# Minibinder replacements against a Ruminococcus DUF2726 protein

The target was the DUF2726 domain-containing protein from Ruminococcus.

Target sequence: MNNTYNPLPQYKQMQYINTYGFYPYKERKLLTNNEYRFYYNLVQLADKYNLSVQVKMRLADIIEVDKCKITNQEYMSYFGKIKSKHIDFVLTHKYTMQMIAAIELDDKSHEKQKRIERDAFVNNALTAAGIDFIRSYNFNINSLEPILIYILRKKNIIK

Starting binder sequence: MEIKEELIEEADKLMELDEKGKISAKVLFLFLKMFAKEFGLEYYANNSFSEEDFKEAIKKFEKRR

Co-folded model of the target and the binder:
Amino acid sequence: MNNTYNPLPQYKQMQYINTYGFYPYKERKLLTNNEYRFYYNLVQLADKYNLSVQVKMRLADIIEVDKCKITNQEYMSYFGKIKSKHIDFVLTHKYTMQMIAAIELDDKSHEKQKRIERDAFVNNALTAAGIDFIRSYNFNINSLEPILIYILRKKNIIK
Amino acid sequence: MEIKEELIEEADKLMELDEKGKISAKVLFLFLKMFAKEFGLEYYANNSFSEEDFKEAIKKFEKRR
């Protein structure tokens, strides 16, 4: 007798061959087209100064709660504020991995009140931790270089 | 001349002075903060500059023009 129906597409049938579980995951783009365009130009600028560009870094991997300044009860509250946040780009020195600057892209200026409050937390957290930080509102790399030179001279990396 | 072109020229001059050690870090930082805003950036760093210091630095910048 001939069975002429497959109730599932062949690609889904192949997924059911795996007896160890169902893993409904697929690749996603790391960067949007606009983010990639900025990234491409940032890499060229960074290469000029022996810097590397790190993408989508967790804020909790860049800064940490200073346990000496708070109670154990407060620790979870302050950690909670950073644990799910990311920074779009971080510049590090190519050979030492010294952190040079954080860079955030923000193209949603019309939600101004929410943006001000969110931006203020990240700005204040990074500056309190001593990390130089640049926010770009138009995805434009132009004119970043004088600021980068200033940061690098301040850190005694270039003359 | 457009304000942006003047800022680019001034940035070039100030970065040259910085290379030679002939400008204070405070004045340069405050200029770069203003410069960044004109080009759609904001620059933040942990500095102890007051708002009065910022106004004073802008006043000095305008006098140089």

All structures and binding effects described here, however plausible, were computed rather than measured.

## Round 1: F29W + F39L + E42F

F29W + F39L + E42F was predicted to diminish binding sharply. In the starting binder, Phe29 and Phe39 of helix 2 lay against target Tyr150 and Ser143, while strand residue Glu42 paired its backbone with target Arg135 and touched Tyr137. The variant could not be placed reliably, so the cause remained unclear.

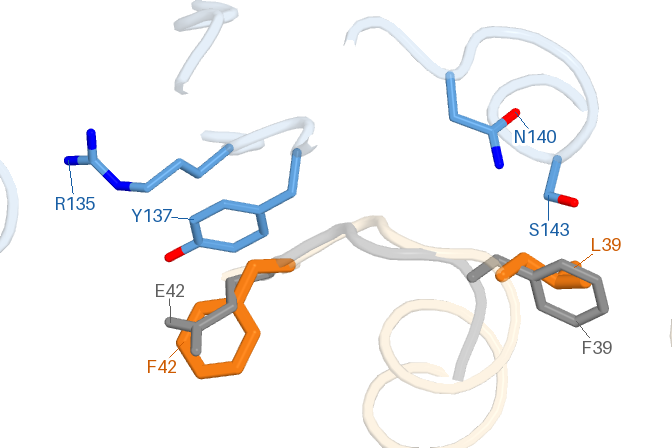
E42F and F39L near target Arg135, Tyr137, Asn140 and Ser143, with old side chains gray, new ones orange and target residues blue. Throughout, dashed lines are the polar contacts of just the one model drawn; the description keeps to bonds found in a majority of the models.

## Round 2: F35H + F39L

F35H + F39L gave a much poorer predicted binder, with no dependable pose. Binder Phe35, also in helix 2, had covered target Ser143 and Pro146. A polar histidine there and a smaller side chain at 39 may have thinned this nonpolar cover.

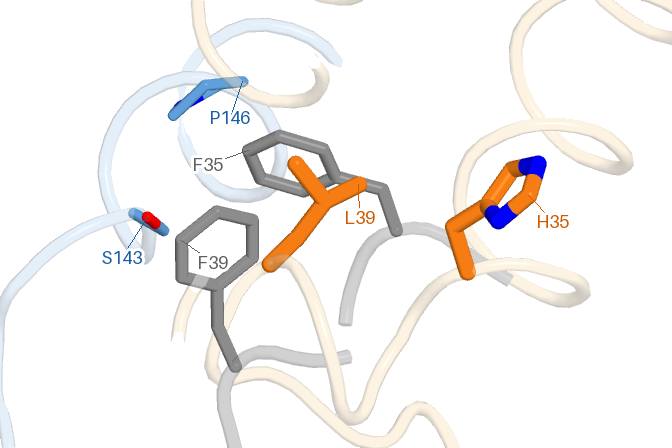
F35H and F39L, laid onto the earlier pose, with target Ser143 and Pro146.

## Round 3: L28Y + F29I

L28Y + F29I was far less likely to bind, by the model. Both original helix 2 side chains had rested on target Tyr150. Enlarging one and shrinking the other perhaps spoiled that fit, but the variant's position was too uncertain to tell.

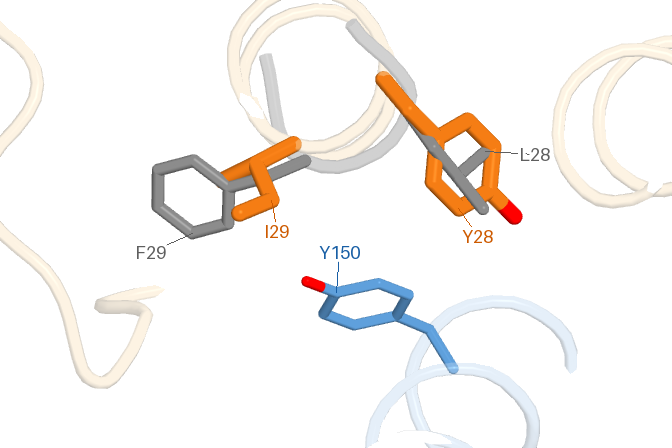
L28Y and F29I beside target Tyr150.

## Round 4: L28Y + Y43L

L28Y + Y43L was strongly disfavored by the calculation, which found no convincing pose. Tyr43, on the binder's strand, had hydrogen-bonded to target Asp132 and nestled against Ile147, Tyr150 and Ile151. Leucine lacks both its hydroxyl and its reach, although the accompanying Tyr28 could also have been responsible.

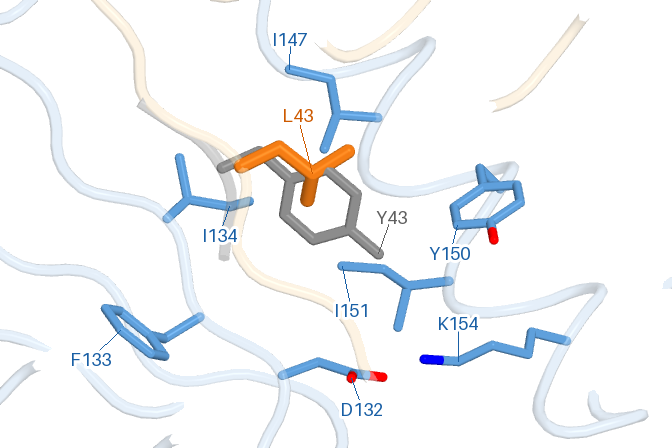
Y43L among target Asp132, Ile147, Tyr150 and Ile151.

## Round 5: M15L + I23V

M15L + I23V was predicted to boost binding and became the current lead. In binder helix 1, Leu15 kept methionine's packing on target Pro146 and Ile149 and its backbone hydrogen bond to Arg153. Loop position 23 made no lasting contact before or after, and binder Leu32 lost touch with target Ile147. The less flexible leucine may have suited the nonpolar patch, but the contacts did not explain the gain.

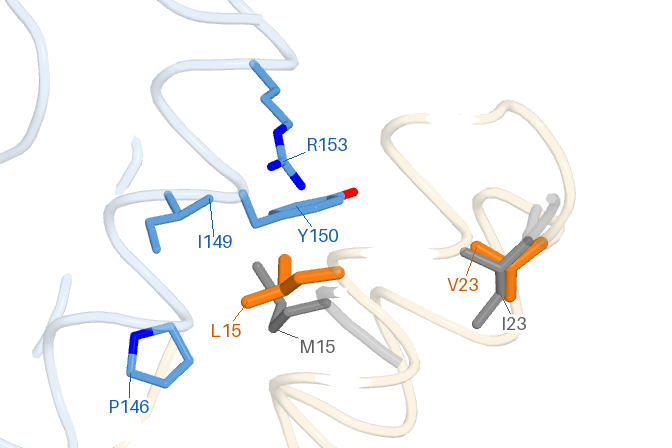
M15L and I23V with target Pro146, Ile149, Tyr150 and Arg153.

## Round 6: E19D + F35W

E19D + F35W made a poorer predicted binder than the current lead. Binder Trp35 added packing on target Ile147 and a hydrogen bond to the Ser143 backbone. In helix 1, however, the shorter Asp19 gave up glutamate's salt bridge to target Arg153 and only grazed Lys159. Either that loss or the bulk of tryptophan may have outweighed the additions.

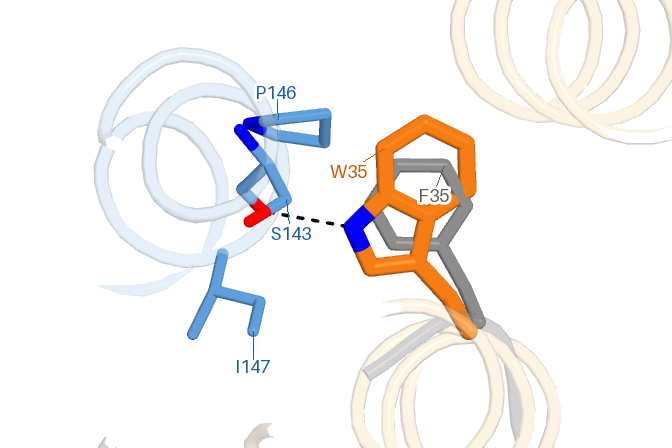
F35W against target Ser143, Pro146 and Ile147.

## Round 7: G40S + L41F + Y44W

G40S + L41F + Y44W was predicted to diminish binding greatly, and no trustworthy pose emerged. Binder Gly40 and Tyr44 had formed backbone hydrogen bonds with target Tyr137 and Phe133, while Leu41 lay against Ile134, Ser136 and Ser143. Larger side chains may have disturbed this strand pairing.

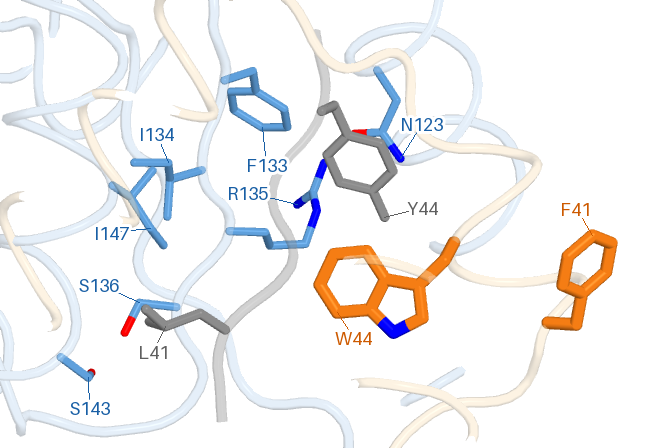
L41F and Y44W, laid onto the earlier pose, near target Asn123, Phe133, Ile134 and Ser136.

## Round 8: E19K + Y44T + K60L

E19K + Y44T + K60L was favored by the calculation and became the current lead, retaining the round 5 replacements. Binder Lys19 traded the salt bridge for packing on target Arg153 and Lys159. Thr44 shed tyrosine's packing on target Asn123 and Phe133 but kept the backbone bond to Phe133. Position 60, in helix 3, had no stable target contact either way.

Elsewhere, binder Ala25 gained a backbone hydrogen bond to target Tyr150, Ala45 met Asp132 and Leu32 regained Ile147, while Leu41 left Ile134 and Ser143. Threonine's preference for strands may have helped, but no replacement was tested alone.

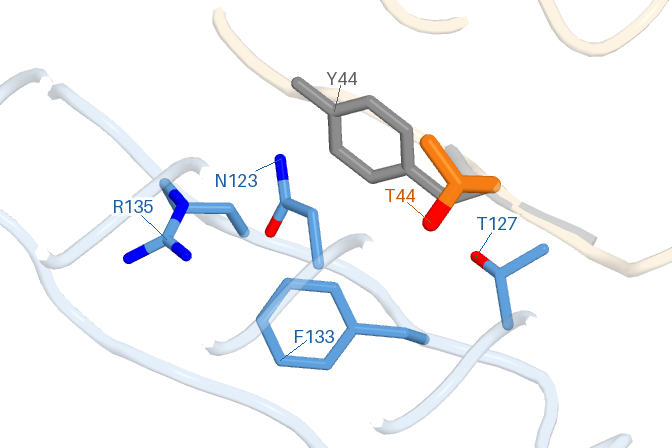
Y44T near target Asn123, Thr127, Phe133 and Arg135.

## Round 9: L28I + L32M + N47K

L28I + L32M + N47K was much less likely to bind, by the model. Binder Ile28 still met target Tyr150, and Met32, in helix 2, still covered Pro146, Ile147 and Tyr150. Loop residue Lys47 merely brushed target Tyr150 and Lys154. Binder Ala25 lost its hydrogen bond, but the contacts hardly accounted for so large a drop.

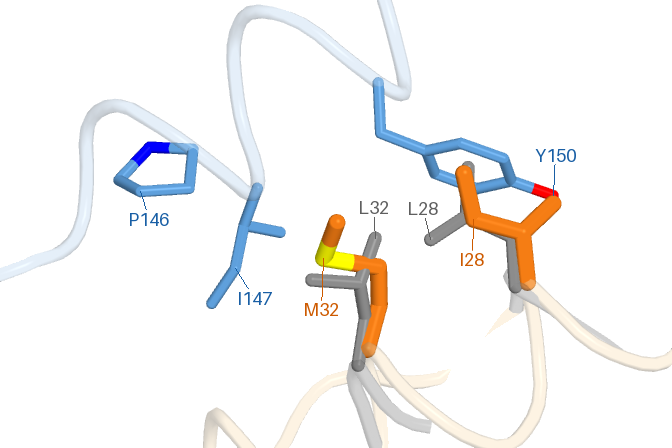
L32M and L28I with target Pro146, Ile147 and Tyr150.

## Round 10: A25H + A45V

A25H + A45V was disfavored by the calculation. Binder His25, in helix 2, kept the backbone bond to target Tyr150, and loop residue Val45 still touched Asp132. The likelier cost lay at target Arg153, which lost its salt bridge with binder Asp18 and came close to the similarly charged Lys19.

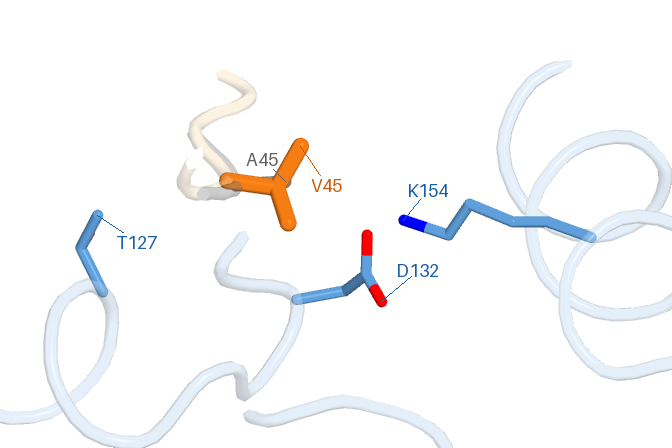
A45V beside target Thr127, Asp132 and Lys154.

## Round 11: L15I + F29I

L15I + F29I yielded a far poorer predicted binder. In the current lead, Leu15 spanned target Pro146, Ile149 and Tyr150, whereas Ile15 reached only Pro146. Binder Ile29 still touched Tyr150, but Ala25 and Tyr43 lost their contacts with it. Isoleucine branches next to the backbone, and that shape apparently fitted this target helix less well.

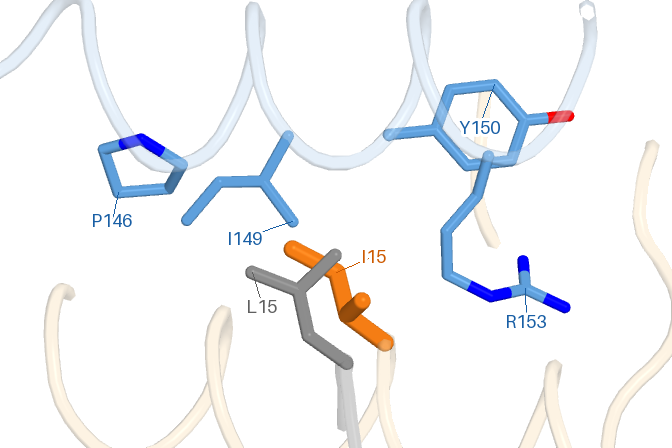
L15I near target Pro146, Ile149, Tyr150 and Arg153.

## Round 12: D18E + T44Y

D18E + T44Y was predicted to diminish binding severely. It lengthened the binder's helix 1 acid, which had paired with target Arg153, and restored tyrosine opposite Phe133. No reliable pose was available to explain the result, and Tyr44 had been tolerated in earlier leads.

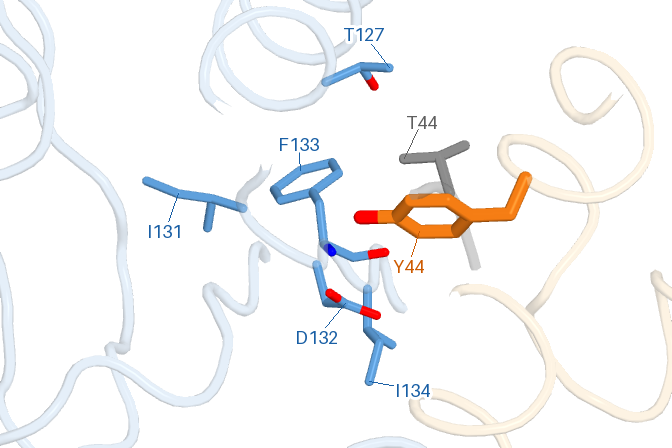
T44Y, laid onto the earlier pose, near target Thr127, Asp132 and Phe133.

## Round 13: L28F + E42D + T44N

L28F + E42D + T44N was heavily disfavored by the calculation. Binder Phe28 stayed on target Tyr150, and the strand's backbone bonds to Arg135 and Phe133 survived. Asp42, however, lost the hydrogen bonds that Glu42 made to target Asn123 and Tyr137, probably because it was too short. Aspartate and asparagine also tend to suit strands poorly.

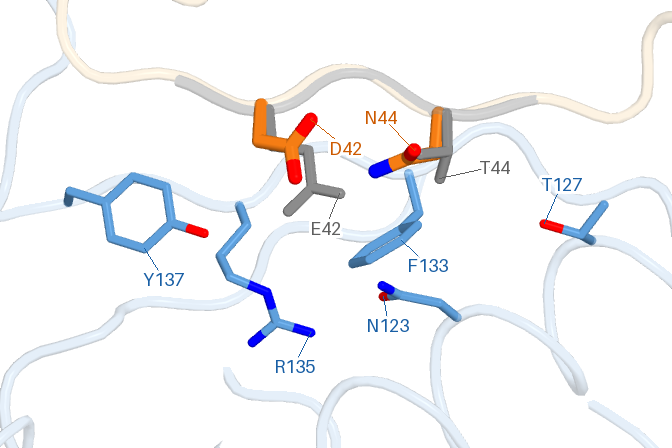
E42D and T44N with target Asn123, Phe133, Arg135 and Tyr137.

## Round 14: T44Y + A45G + N47D

T44Y + A45G + N47D was far less likely to bind, by the model. Binder Tyr44 recovered its packing on target Asn123 and Phe133, but Gly45 scarcely reached Asp132, and Asp47 only skimmed Thr127. Binder Asn46 lost its packing on target Thr127, and Phe39 its backbone bond to Asn138. Glycine may have loosened the loop after the strand.

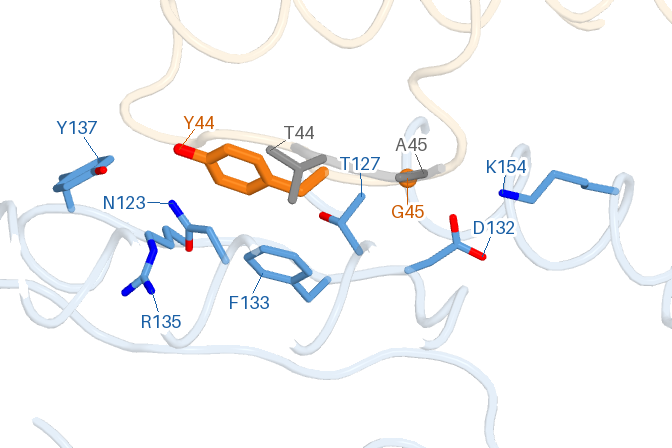
T44Y and A45G near target Asn123, Thr127, Asp132 and Phe133.

## Round 15: D18E + F35Y

D18E + F35Y produced a poorer predicted binder. Like tryptophan before it, binder Tyr35 reached target Ile147 and hydrogen-bonded to the Ser143 backbone. Yet Glu18 made only glancing contact with target Arg153 in place of the salt bridge, suggesting that the right charge also needed the right geometry.

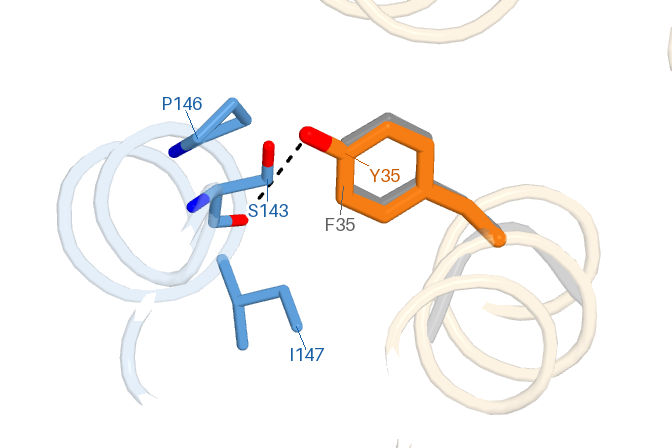
F35Y against target Ser143, Pro146 and Ile147.

## Round 16: K19E + F35I + Y43W

K19E + F35I + Y43W was predicted to diminish binding. Binder Glu19 restored its salt bridge to target Arg153, and Trp43 kept the Asp132 hydrogen bond while shifting some packing to Ile134. Ile35, however, had no lasting target contact, and binder Leu15 and Leu32 lost Tyr150 and Ile147, respectively. Thinner nonpolar packing probably outweighed the recovered charge pair.

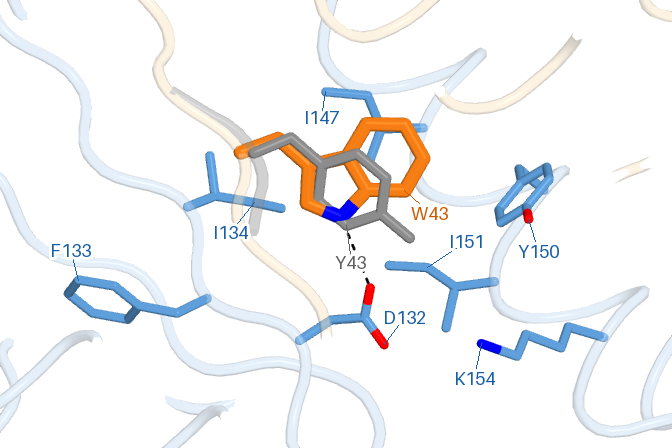
Y43W among target Asp132, Ile134, Ile147, Tyr150 and Ile151.

## Round 17: D18L + L41M

D18L + L41M left predicted binding essentially unchanged, and the current lead was kept. Binder Leu18 exchanged the salt bridge for packing on target Tyr150, while binder Glu16 took over pairing with Arg153. Met41 extended beyond target Ser136 to Ile134 and Leu144. These gains may have offset the lost bridge and the approach of binder Lys19's charge to Arg153.

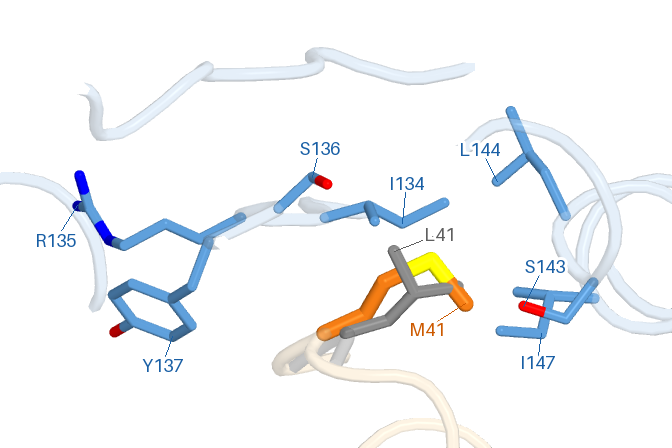
L41M with target Ile134, Ser136 and Leu144.

## Round 18: F35M + A36V + L41P

F35M + A36V + L41P was a much poorer predicted binder and could not be placed with confidence. It removed the binder's ring over target Pro146 and enlarged helix 2 residue Ala36, which had just grazed Ile147. Proline, with its constrained backbone and no amide hydrogen, may also have distorted the binder's strand.

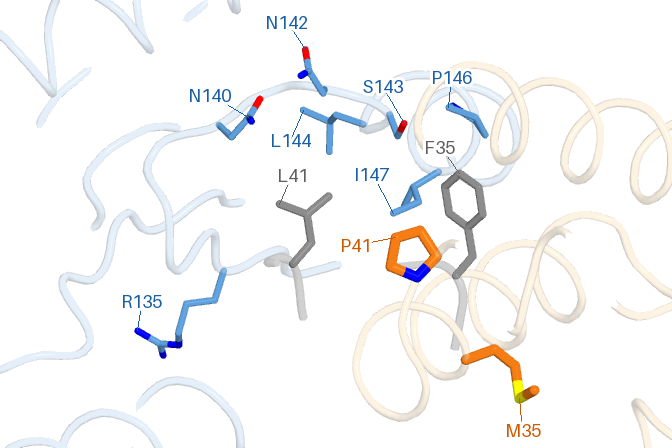
L41P and F35M, laid onto the earlier pose, near target Arg135, Ser143 and Pro146.

## The resulting design

The best design came from round 8 and carried M15L + E19K + I23V + Y44T + K60L. It was a far better predicted binder than the start, with a confidently modelled interface.

Final binder sequence: MEIKEELIEEADKLLELDKKGKVSAKVLFLFLKMFAKEFGLEYTANNSFSEEDFKEAIKLFEKRR

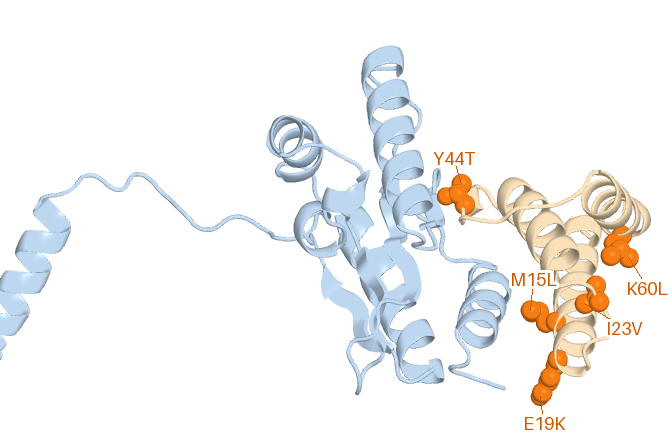
The final complex, with the target pale blue, the binder pale orange and side chains that differ from the start as orange spheres.

## What the predictions favored

The predictions favored nonpolar cover over target Pro146, Ile147, Ile149 and Tyr150, supplied by binder Leu15, Leu28, Phe29 and Leu32, with Phe35 and Phe39 by Ser143. Every variant that altered 28, 29, 32, 35 or 39 fared worse, though always alongside other replacements.

They also favored backbone pairing of binder residues 40, 42 and 44 with target Tyr137, Arg135 and Phe133. The preferred side chains were leucine or methionine at 41, a long polar glutamate at 42, tyrosine at 43 to join Asp132 with the nonpolar patch, and a compact threonine at 44. Target Arg153 appeared to want an acidic partner, whether Asp18 or Glu16.

Changes to avoid, judging from these combined replacements, included isoleucine at 15 or 35, proline at 41, a shortened acid at 42, glycine at 45 and anything that left Arg153 unpaired. Added contacts alone did not ensure better predicted binding.